Interviewer: Which surface of the target does this antibody Fv cover?

Designer: It covers a patch of the pilus assembly protein PilZ from Burkholderiales, where an alanine-rich helix and neighboring strands meet charged loops. The structures are modeled, so every effect on binding is a prediction rather than a measurement.

Interviewer: The target sequence is: MSTPPAASTAPRPSVIQLAIKEKAALYAAYIPLFADGGMFIPTTRDYKLGDDVYVLLSLPEDLQRYPVAGKVAWVTPARAAANRTQGVGIRFPADDKSKALKTKIEQILGAHLGSERPTQTI

The starting Fv is: VH: QVHLEESGGGLVKPGGSLRLSCVASGFIFDDYSMSWIRQAPGKGLEWLSYISYSKSSSSNADSMKGRFTISRDNARSSLYLQVHSLRVEDTAVYYCARELLTLFPGNDGFSHWGQGTLVTVSS VL: QSALTQPPSASGTPGQRVTISCSGSSSIFDDTGVHWYQQLPGTAPKLLIYSDNRRPSGVPDRFSGSRSGTSASLAISGLRSEDEADYYCAAEADGSNSWVFGTGTKVTVL

Computed backbone of the complex, before any changes:
Amino acid sequence: MSTPPAASTAPRPSVIQLAIKEKAALYAAYIPLFADGGMFIPTTRDYKLGDDVYVLLSLPEDLQRYPVAGKVAWVTPARAAANRTQGVGIRFPADDKSKALKTKIEQILGAHLGSERPTQTI
Amino acid sequence: QVHLEESGGGLVKPGGSLRLSCVASGFIFDDYSMSWIRQAPGKGLEWLSYISYSKSSSSNADSMKGRFTISRDNARSSLYLQVHSLRVEDTAVYYCARELLTLFPGNDGFSHWGQGTLVTVSS
Amino acid sequence: QSALTQPPSASGTPGQRVTISCSGSSSIFDDTGVHWYQQLPGTAPKLLIYSDNRRPSGVPDRFSGSRSGTSASLAISGLRSEDEADYYCAAEADGSNSWVFGTGTKVTVL
């Protein structure tokens, strides 16, 4: 007998709103090193590696909202170096929506994908 | 070093026109949105106009509509403000400004400002 | 067109704490962070505090910001003669790429 519905009544994770208005900010947040892409998410919440993170993402000059679900693969703590923002980096999942999002982000960034300028995760 | 340098101010008669320029260096200009802000002598700061990094959108303060046009030339790393039908109350120092790059949602402050260019509107 | 109100002046003696308020509508304060600018005489404004309480690199920790409801505050602890300047709060209106500056506060060091 299946049982406890306790898991089905657990609180749902909150969704982080992330509106990236500038191409330079998108460059700093995007994580091209992950095979399916990734994103740095500024947050003060205490996440651990492997945690699920849900984001409603807005891209520069794009009215569409992109729901993103990923797993934490990078953590920047609250008292990190002065030029680092507290938050987490997530891996995009290997699904069709996330692949389309990765393609969209990379189209916006263009030649910046090859830049060695610092980001929030490198 | 990020640097913004305004020019094109000067003395102009009421009803006249000017084109203000802002040349940027020390950063990749076409990655950032830009604004113009002014300050009349002895007065506070007044935001005037914004243009997105790709030029696809812009906005103006309500008091400026119809007289001020923001534009940019990304190949020249230059921001412009075309001002028409100038009035004595448009006498001010005009600043260009770039936002602070952060990842927090919402707006960031104007972290880098030029030195300003003075426009004096007088007979 | 300014929707952010500040006291026109504030003063203190060296070493004191001075606080500057910034009041606005709930629609502005619900949607955006509040920023603070210092303008020394004859110079361009300088970003002092952004997103309510964050300091850019190079700003001393004796400057601090806070926000509660529709009111924001800048505090200057350990007041120094070099802090004599005009101070402006600012916010983006409704996330619409429109900005509003406060009315400004002249701080005098006695």
């Amino acid at each position: 007998m299946s049982t406890p519905p306790a898991a089905s009544t657990a609180p749902r994770p909150s969704v982080i709103q992330l509106a990236i208005k500038e191409k330079a900010a998108l460059y700093a947040a995007y994580i091209p090193l992950f095979a399916d892409g990734g994103m740095f998410i500024p947050t003060t919440r205490d996440y651990k590696l492997g945690d699920d993170v849900y984001v409603l993402l807005s891209l520069p000059e794009d009215l569409q909202r992109y729901p993103v679900a990923g797993k934490v693969a990078w953590v920047t703590p609250a008292r990190a170096a002065a030029n680092r923002t507290q938050g987490v980096g997530i891996r995009f999942p290997a699904d069709d929506k996330s692949k389309a999002l990765k393609t969209k982000i990379e189209q916006i960034l263009g030649a910046h994908l090859g830049s060695e300028r610092p980001t929030q995760t490198i | 070093q990020v640097h913004l340098e305004e020019s094109g101010g000067g003395l102009v008669k009421p009803g006249g026109s000017l084109r203000l320029s802002c040349v940027a260096s020390g950063f990749i200009f076409d990655d950032y949105s830009m604004s113009w802000i002014r300050q009349a002598p002895g007065k506070g700061l007044e935001w005037l106009s914004y243009i997105s990094y790709s030029k696809s959108s812009s906005s103006n303060a309500d008091s400026m509509k119809g007289r001020f046009t923001i534009s940019r030339d990304n190949a020249r790393s230059s921001l412009y403000l075309q001002v028409h039908s100038l009035r004595v109350e448009d006498t001010a120092v005009y600043y260009c400004a770039r936002e602070l790059l952060t990842l927090f949602p919402g707006n960031d402050g104007f972290s880098h400002w030029g030195q300003g260019t003075l426009v004096t509107v007088s007979s | 067109q300014s929707a952010l109100t500040q006291p026109p002046s504030a003063s203190g003696t060296p070493g004191q704490r001075v606080t500057i308020s910034c009041s606005g509508s709930s629609s502005i304060f619900d949607d955006t962070g509040v920023h603070w600018y210092q303008q020394l005489p004859g110079t361009a404004p300088k970003l002092l505090i952004y997103s309510d309480n964050r300091r850019p690199s190079g700003v001393p920790d004796r400057f601090s910001g806070s926000r509660s409801g529709t009111s924001a505050s800048l505090a200057i602890s350990g007041l120094r003669s070099e802090d004599e300047a005009d101070y402006y709060c600012a916010a983006e209106a409704d996330g619409s790429n429109s900005w509003v500056f406060g009315t400004g506060t002249k701080v005098t060091v006695l």

How are residues identified?

Designer: Numbering is sequential along each chain, without an antibody scheme. Binder residues carry VH or VL; all others are the target's. Each variant is compared with the baseline, the best design so far.

Interviewer: What happens with VH I28Q and Y53H?

Designer: Predicted binding is reduced. In the baseline, VH Ile28 in CDR-H1 rests against Arg117, and VH Tyr53 in CDR-H2 against Lys23, Pro60 and Glu61. The smaller, more polar histidine may cover its patch less well, but the variant cannot be placed reliably.

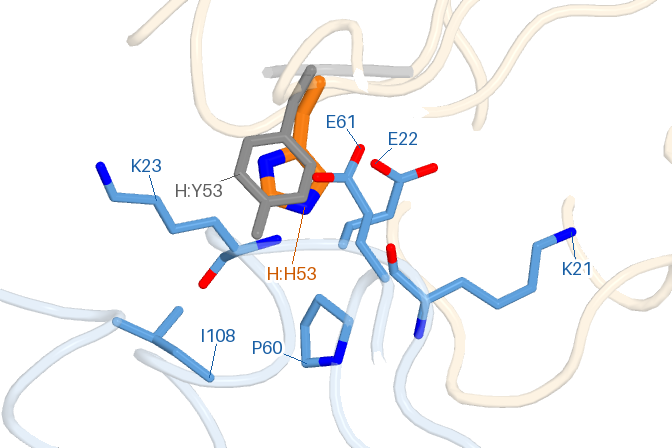
VH Y53H is overlaid on the earlier pose near Lys23, Pro60 and Glu61, with the old side chain gray, the new orange and target residues blue. Only one of the repeated predictions is pictured each time, with dashes for its possible hydrogen bonds; the text counts only contacts that most of the models share.

Interviewer: And VH S52A with S57H?

Designer: That variant is inferior by the score. Alanine lacks the hydroxyl through which VH Ser52 hydrogen-bonds to Glu61, while VH Ser57, also in CDR-H2, has no stable contact to lose. The missing hydroxyl may matter, though the new pose is uncertain.

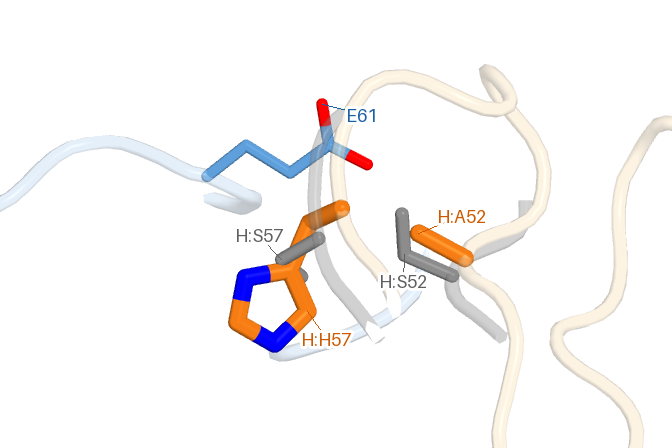
VH S52A and S57H are shown with Glu61.

Interviewer: How about VH I28F and Y53S?

Designer: They are predicted to weaken binding. No dependable pose emerges, but serine is probably too small to replace the tyrosine ring against Lys23, Pro60 and Glu61, whatever phenylalanine offers Arg117.

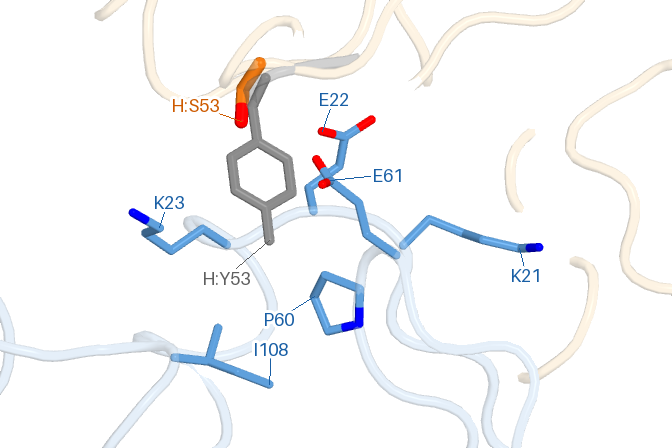
VH Y53S appears beside Lys23, Pro60 and Glu61.

Interviewer: What about VH Y53E with P105V?

Designer: Predicted binding is reduced, and the placement is unclear. Glutamate removes the ring and could repel Glu61. VH Pro105 in CDR-H3 only grazes Gln17 and Ala19, but replacing proline may also loosen the loop.

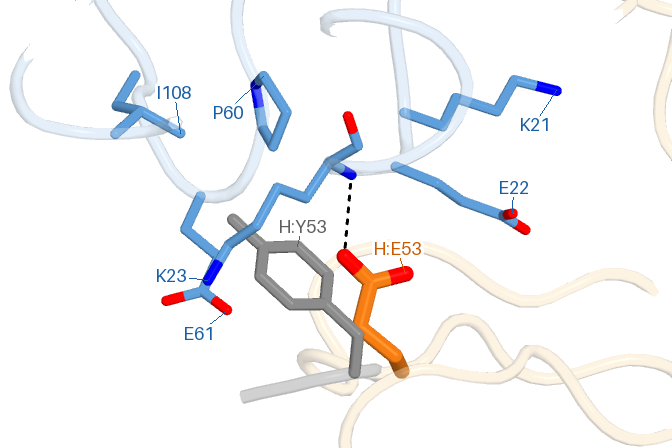
VH Y53E is drawn with Lys23, Pro60 and Glu61.

Interviewer: How do VH S52M and F104Y fare?

Designer: The pair is predicted to weaken binding. Methionine replaces the small hydroxyl partner of Glu61 with a long nonpolar chain. VH Phe104 in CDR-H3 lies against Pro42 and Thr85, where an added hydroxyl might fit poorly. The modeled arrangement is too doubtful to confirm either idea.

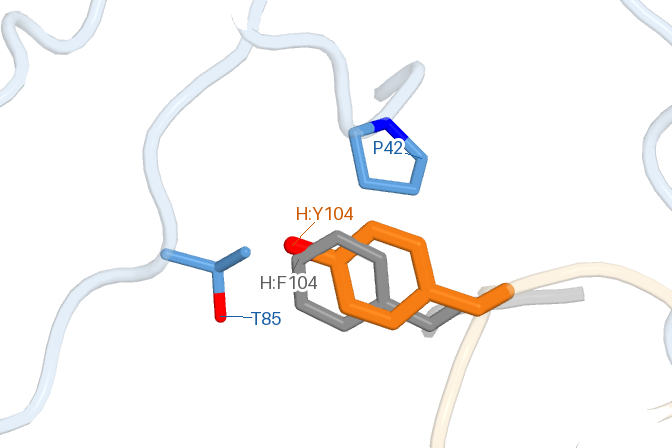
VH F104Y is shown with Pro42 and Thr85.

Interviewer: Suppose VH Y32D, Y53A and E99D come together?

Designer: The combination is inferior by the score. It removes the rings touching Ala24 and the Pro60 region, while VH position 99 stays negative, a charge that sits near Glu22 in the baseline. Without a trustworthy pose, lost packing is only a likely explanation.

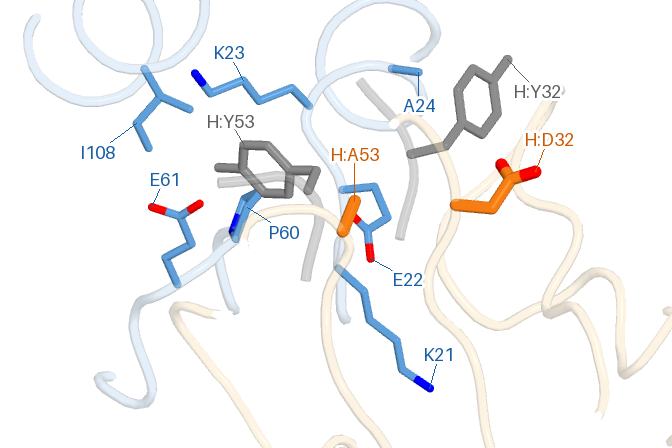
VH Y53A and Y32D appear with Lys23, Ala24, Pro60 and Glu61.

Interviewer: What do VH S33R and L103V do?

Designer: Predicted binding is reduced, so the starting design remains the baseline. VH Ser33 in CDR-H1 hydrogen-bonds to Glu22 through both backbone and side chain, and arginine may be too bulky there despite its complementary charge. VH Leu103 in CDR-H3 nestles among Ala25, Ala29, Phe40 and Pro42, a nonpolar patch that valine probably fills less well. Where this variant sits is uncertain.

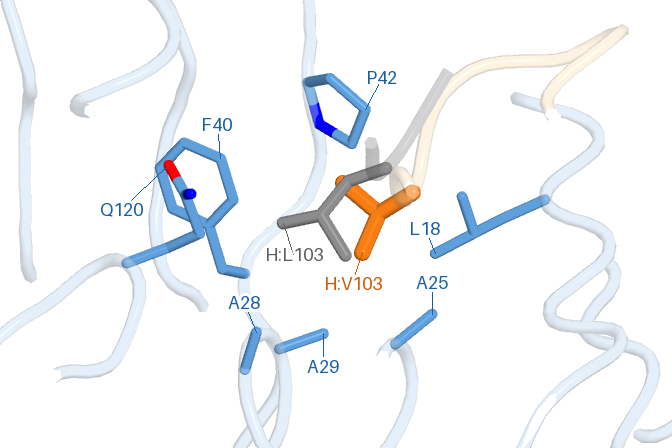
VH L103V is drawn among Ala25, Ala29, Phe40 and Pro42.

Interviewer: And VH D31M with D108N?

Designer: This variant is superior by the score and becomes the baseline. VH Asp31 in CDR-H1 makes a salt bridge with Lys23 and a hydrogen bond to His112. Methionine gives up both, but keeps the packing against Lys23, Ala24 and His112, retains the backbone bond to Ala24, and reaches Tyr27. VH Asp30 now hydrogen-bonds to His112. In CDR-H3, VH Asn108 brushes Lys21, where aspartate has no lasting contact. Broader nonpolar packing may outweigh the lost salt bridge, though neither change is tested alone.

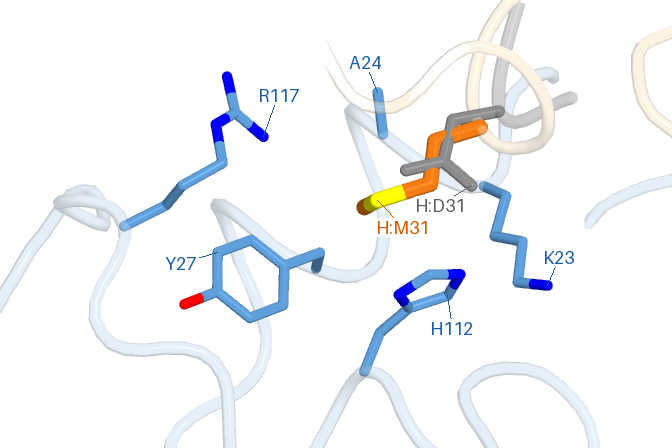
VH D31M is shown with Lys23, Ala24, Tyr27 and His112.

Interviewer: What happens with VH I28T and E99R?

Designer: Predicted binding is greatly improved, and both changes carry forward. VH Glu99 in CDR-H3 holds a negative charge close to Glu22, whereas arginine forms a salt bridge with it. VH Thr28 exchanges isoleucine's packing against His112 and Arg117 for a hydrogen bond to Arg117, and VH Met31 gains a backbone bond to Lys23. Turning repulsion into attraction is a plausible reason, but the gain belongs to the pair.

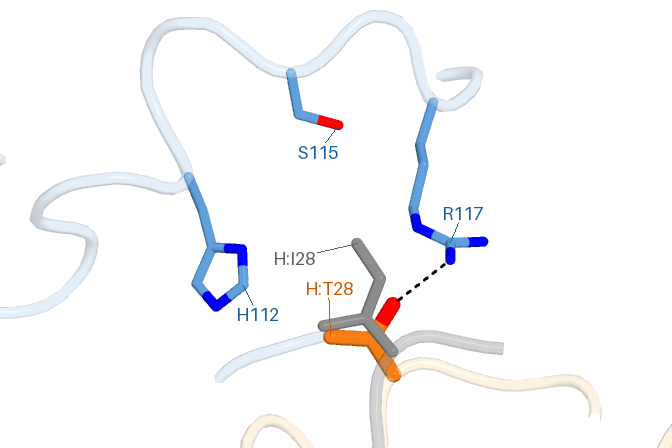
VH I28T appears beside His112, Ser115 and Arg117.

Interviewer: How about VH M31L, Y32H and R99Q?

Designer: They are predicted to weaken binding substantially. Glutamine loses the Glu22 salt bridge and finds no stable replacement. Leucine misses Tyr27 and the backbone bond to Lys23, while histidine still touches Ala24. The pose also shifts, so the cost may be spread across the interface.

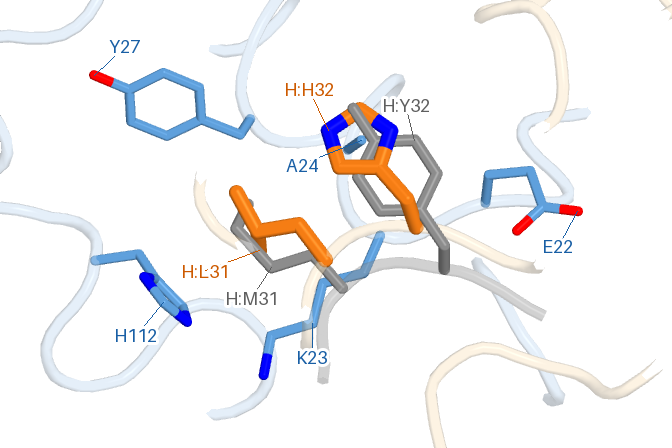
VH M31L and Y32H are drawn with Lys23, Ala24, Tyr27 and His112.

Interviewer: What about VH Y32F, S56K and S57T?

Designer: Together they are predicted to strengthen binding, making this the baseline. Phenylalanine packs against Ala24 as tyrosine does, suggesting that the hydroxyl is dispensable. VH Lys56 only skims Glu61, losing serine's hydrogen bond, but the previously unengaged VH position 57 now bonds to Glu61 through both its backbone and the threonine side chain. That exchange may hold the carboxylate better.

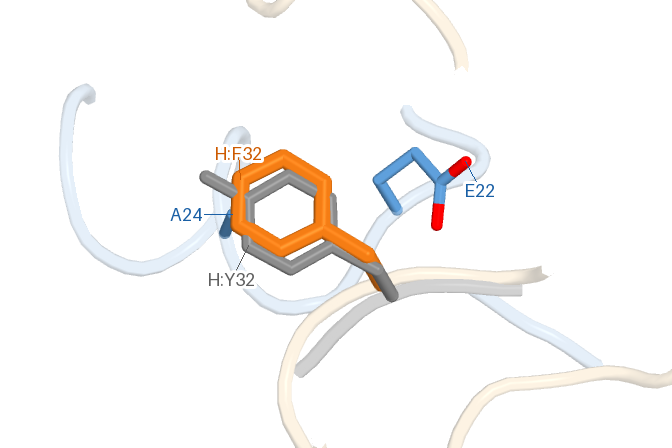
VH Y32F is shown with Glu22 and Ala24.

Interviewer: And VH P105K with VL G95N?

Designer: By the score, that variant is inferior. Lysine loses proline's faint touch on Gln17, and VL position 95 in CDR-L3 has no persistent contact either way. VH Lys56 and Arg99 gain packing on Glu61 and Glu22, respectively, but VH Met31 loses its backbone bond to Lys23. Proline may matter mainly for loop shape.

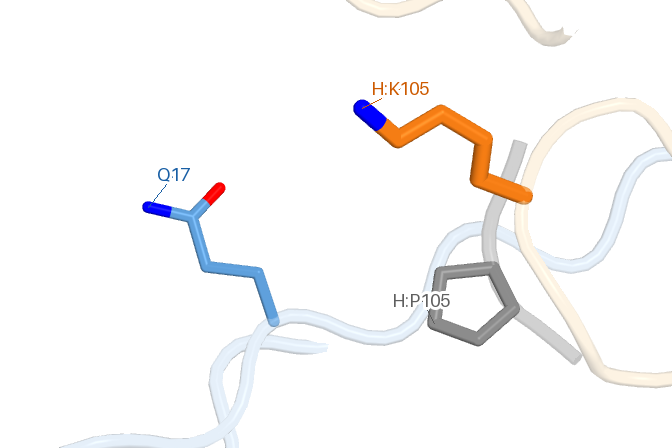
VH P105K appears with Gln17.

Interviewer: Suppose VH P105K comes with VH L103V?

Designer: Predicted binding is reduced. Valine keeps Phe40, Pro42 and Gln120 but loses Ala25 and Ala29, apparently being too short to span the patch. Lysine again finds no steady partner, and VH Asn107 loses a hydrogen bond to Lys21.

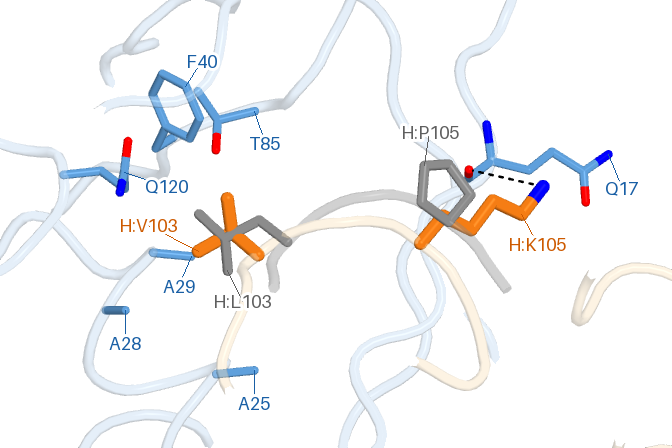
VH L103V and P105K are drawn with Gln17, Ala25, Ala29, Phe40 and Gln120.

Interviewer: How do VH S33G and L101F fare?

Designer: The variant is far inferior by the score. Phenylalanine in CDR-H3 adds Ala28 to leucine's contacts with Ala24 and Ala25, but glycine keeps only the backbone bond to Glu22. Although VH Lys56 and Arg99 gain packing, VH Ser52 loses its packing on Glu61, and the bonds from VH Met31 to Lys23 and VH Asn107 to Lys21 disappear. The missing hydroxyl, the larger ring or both may unsettle this network.

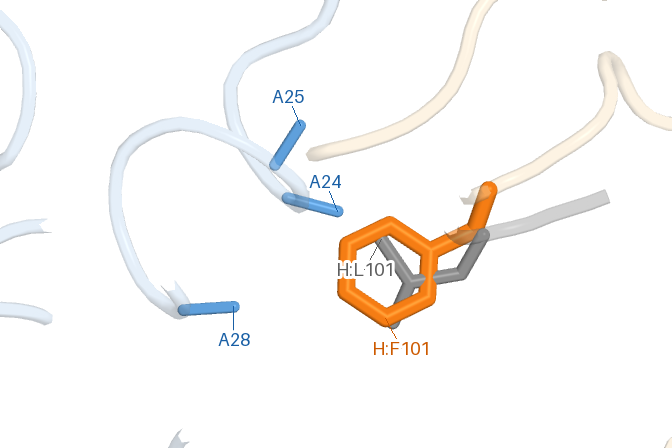
VH L101F is shown beside Ala24, Ala25 and Ala28.

Interviewer: What do VH K56N and R99H do?

Designer: Predicted binding is sharply reduced. Asparagine grazes Glu61 much as lysine does, but histidine only brushes Glu22 in place of arginine's salt bridge. Those same bonds to Lys23 and Lys21 are lost. Shorter and mostly neutral, histidine is probably a poor substitute for arginine here.

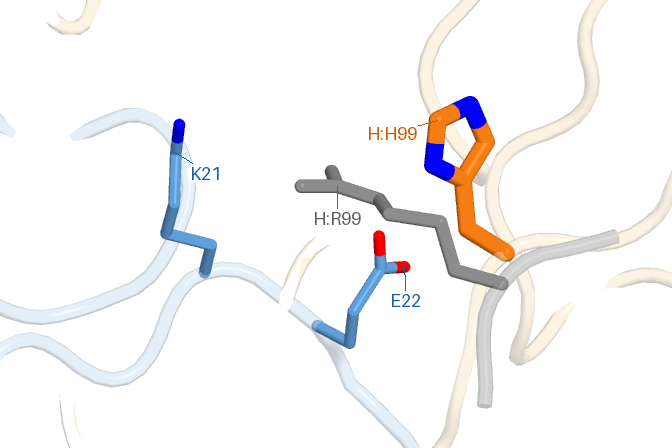
VH R99H appears with Lys21 and Glu22.

Interviewer: Which design is best overall?

Designer: The one carrying VH I28T, D31M, Y32F, S56K, S57T, E99R and D108N, with VL unchanged. It is far superior to the start by the score, and its interface is predicted with moderate confidence.

Its sequence is: VH: QVHLEESGGGLVKPGGSLRLSCVASGFTFDMFSMSWIRQAPGKGLEWLSYISYSKKTSSNADSMKGRFTISRDNARSSLYLQVHSLRVEDTAVYYCARRLLTLFPGNNGFSHWGQGTLVTVSS VL: QSALTQPPSASGTPGQRVTISCSGSSSIFDDTGVHWYQQLPGTAPKLLIYSDNRRPSGVPDRFSGSRSGTSASLAISGLRSEDEADYYCAAEADGSNSWVFGTGTKVTVL

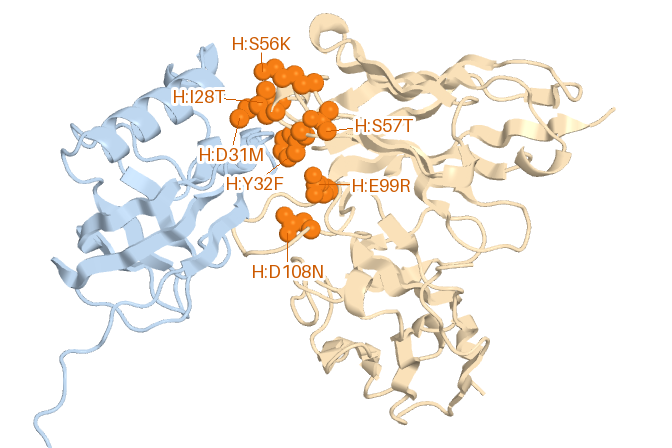
The whole final complex shows the target in pale blue and the binder in pale orange, with side chains that differ from the start as orange spheres.

Interviewer: What does this target want from a binder?

Designer: The predictions favor polar partners for its charged loops: VH Arg99 and Ser33 for Glu22, small hydroxyl residues at VH 52, 54 and 57 for Glu61, VH Asn107 and VL Glu92 for Lys21, and VH Thr28 for Arg117. Over the helix and nearby strand, they favor fitted nonpolar side chains: VH Met31, Phe32, Leu101 and Leu103. They also favor keeping VH Tyr53, Phe104 and Pro105.

Because the changes come in groups, each preference is an inference. With that caution, the predictions argue against an acidic or neutral residue at VH 99, removing the hydroxyl at VH 33 or 52, replacing VH Tyr53 and shortening VH Leu103.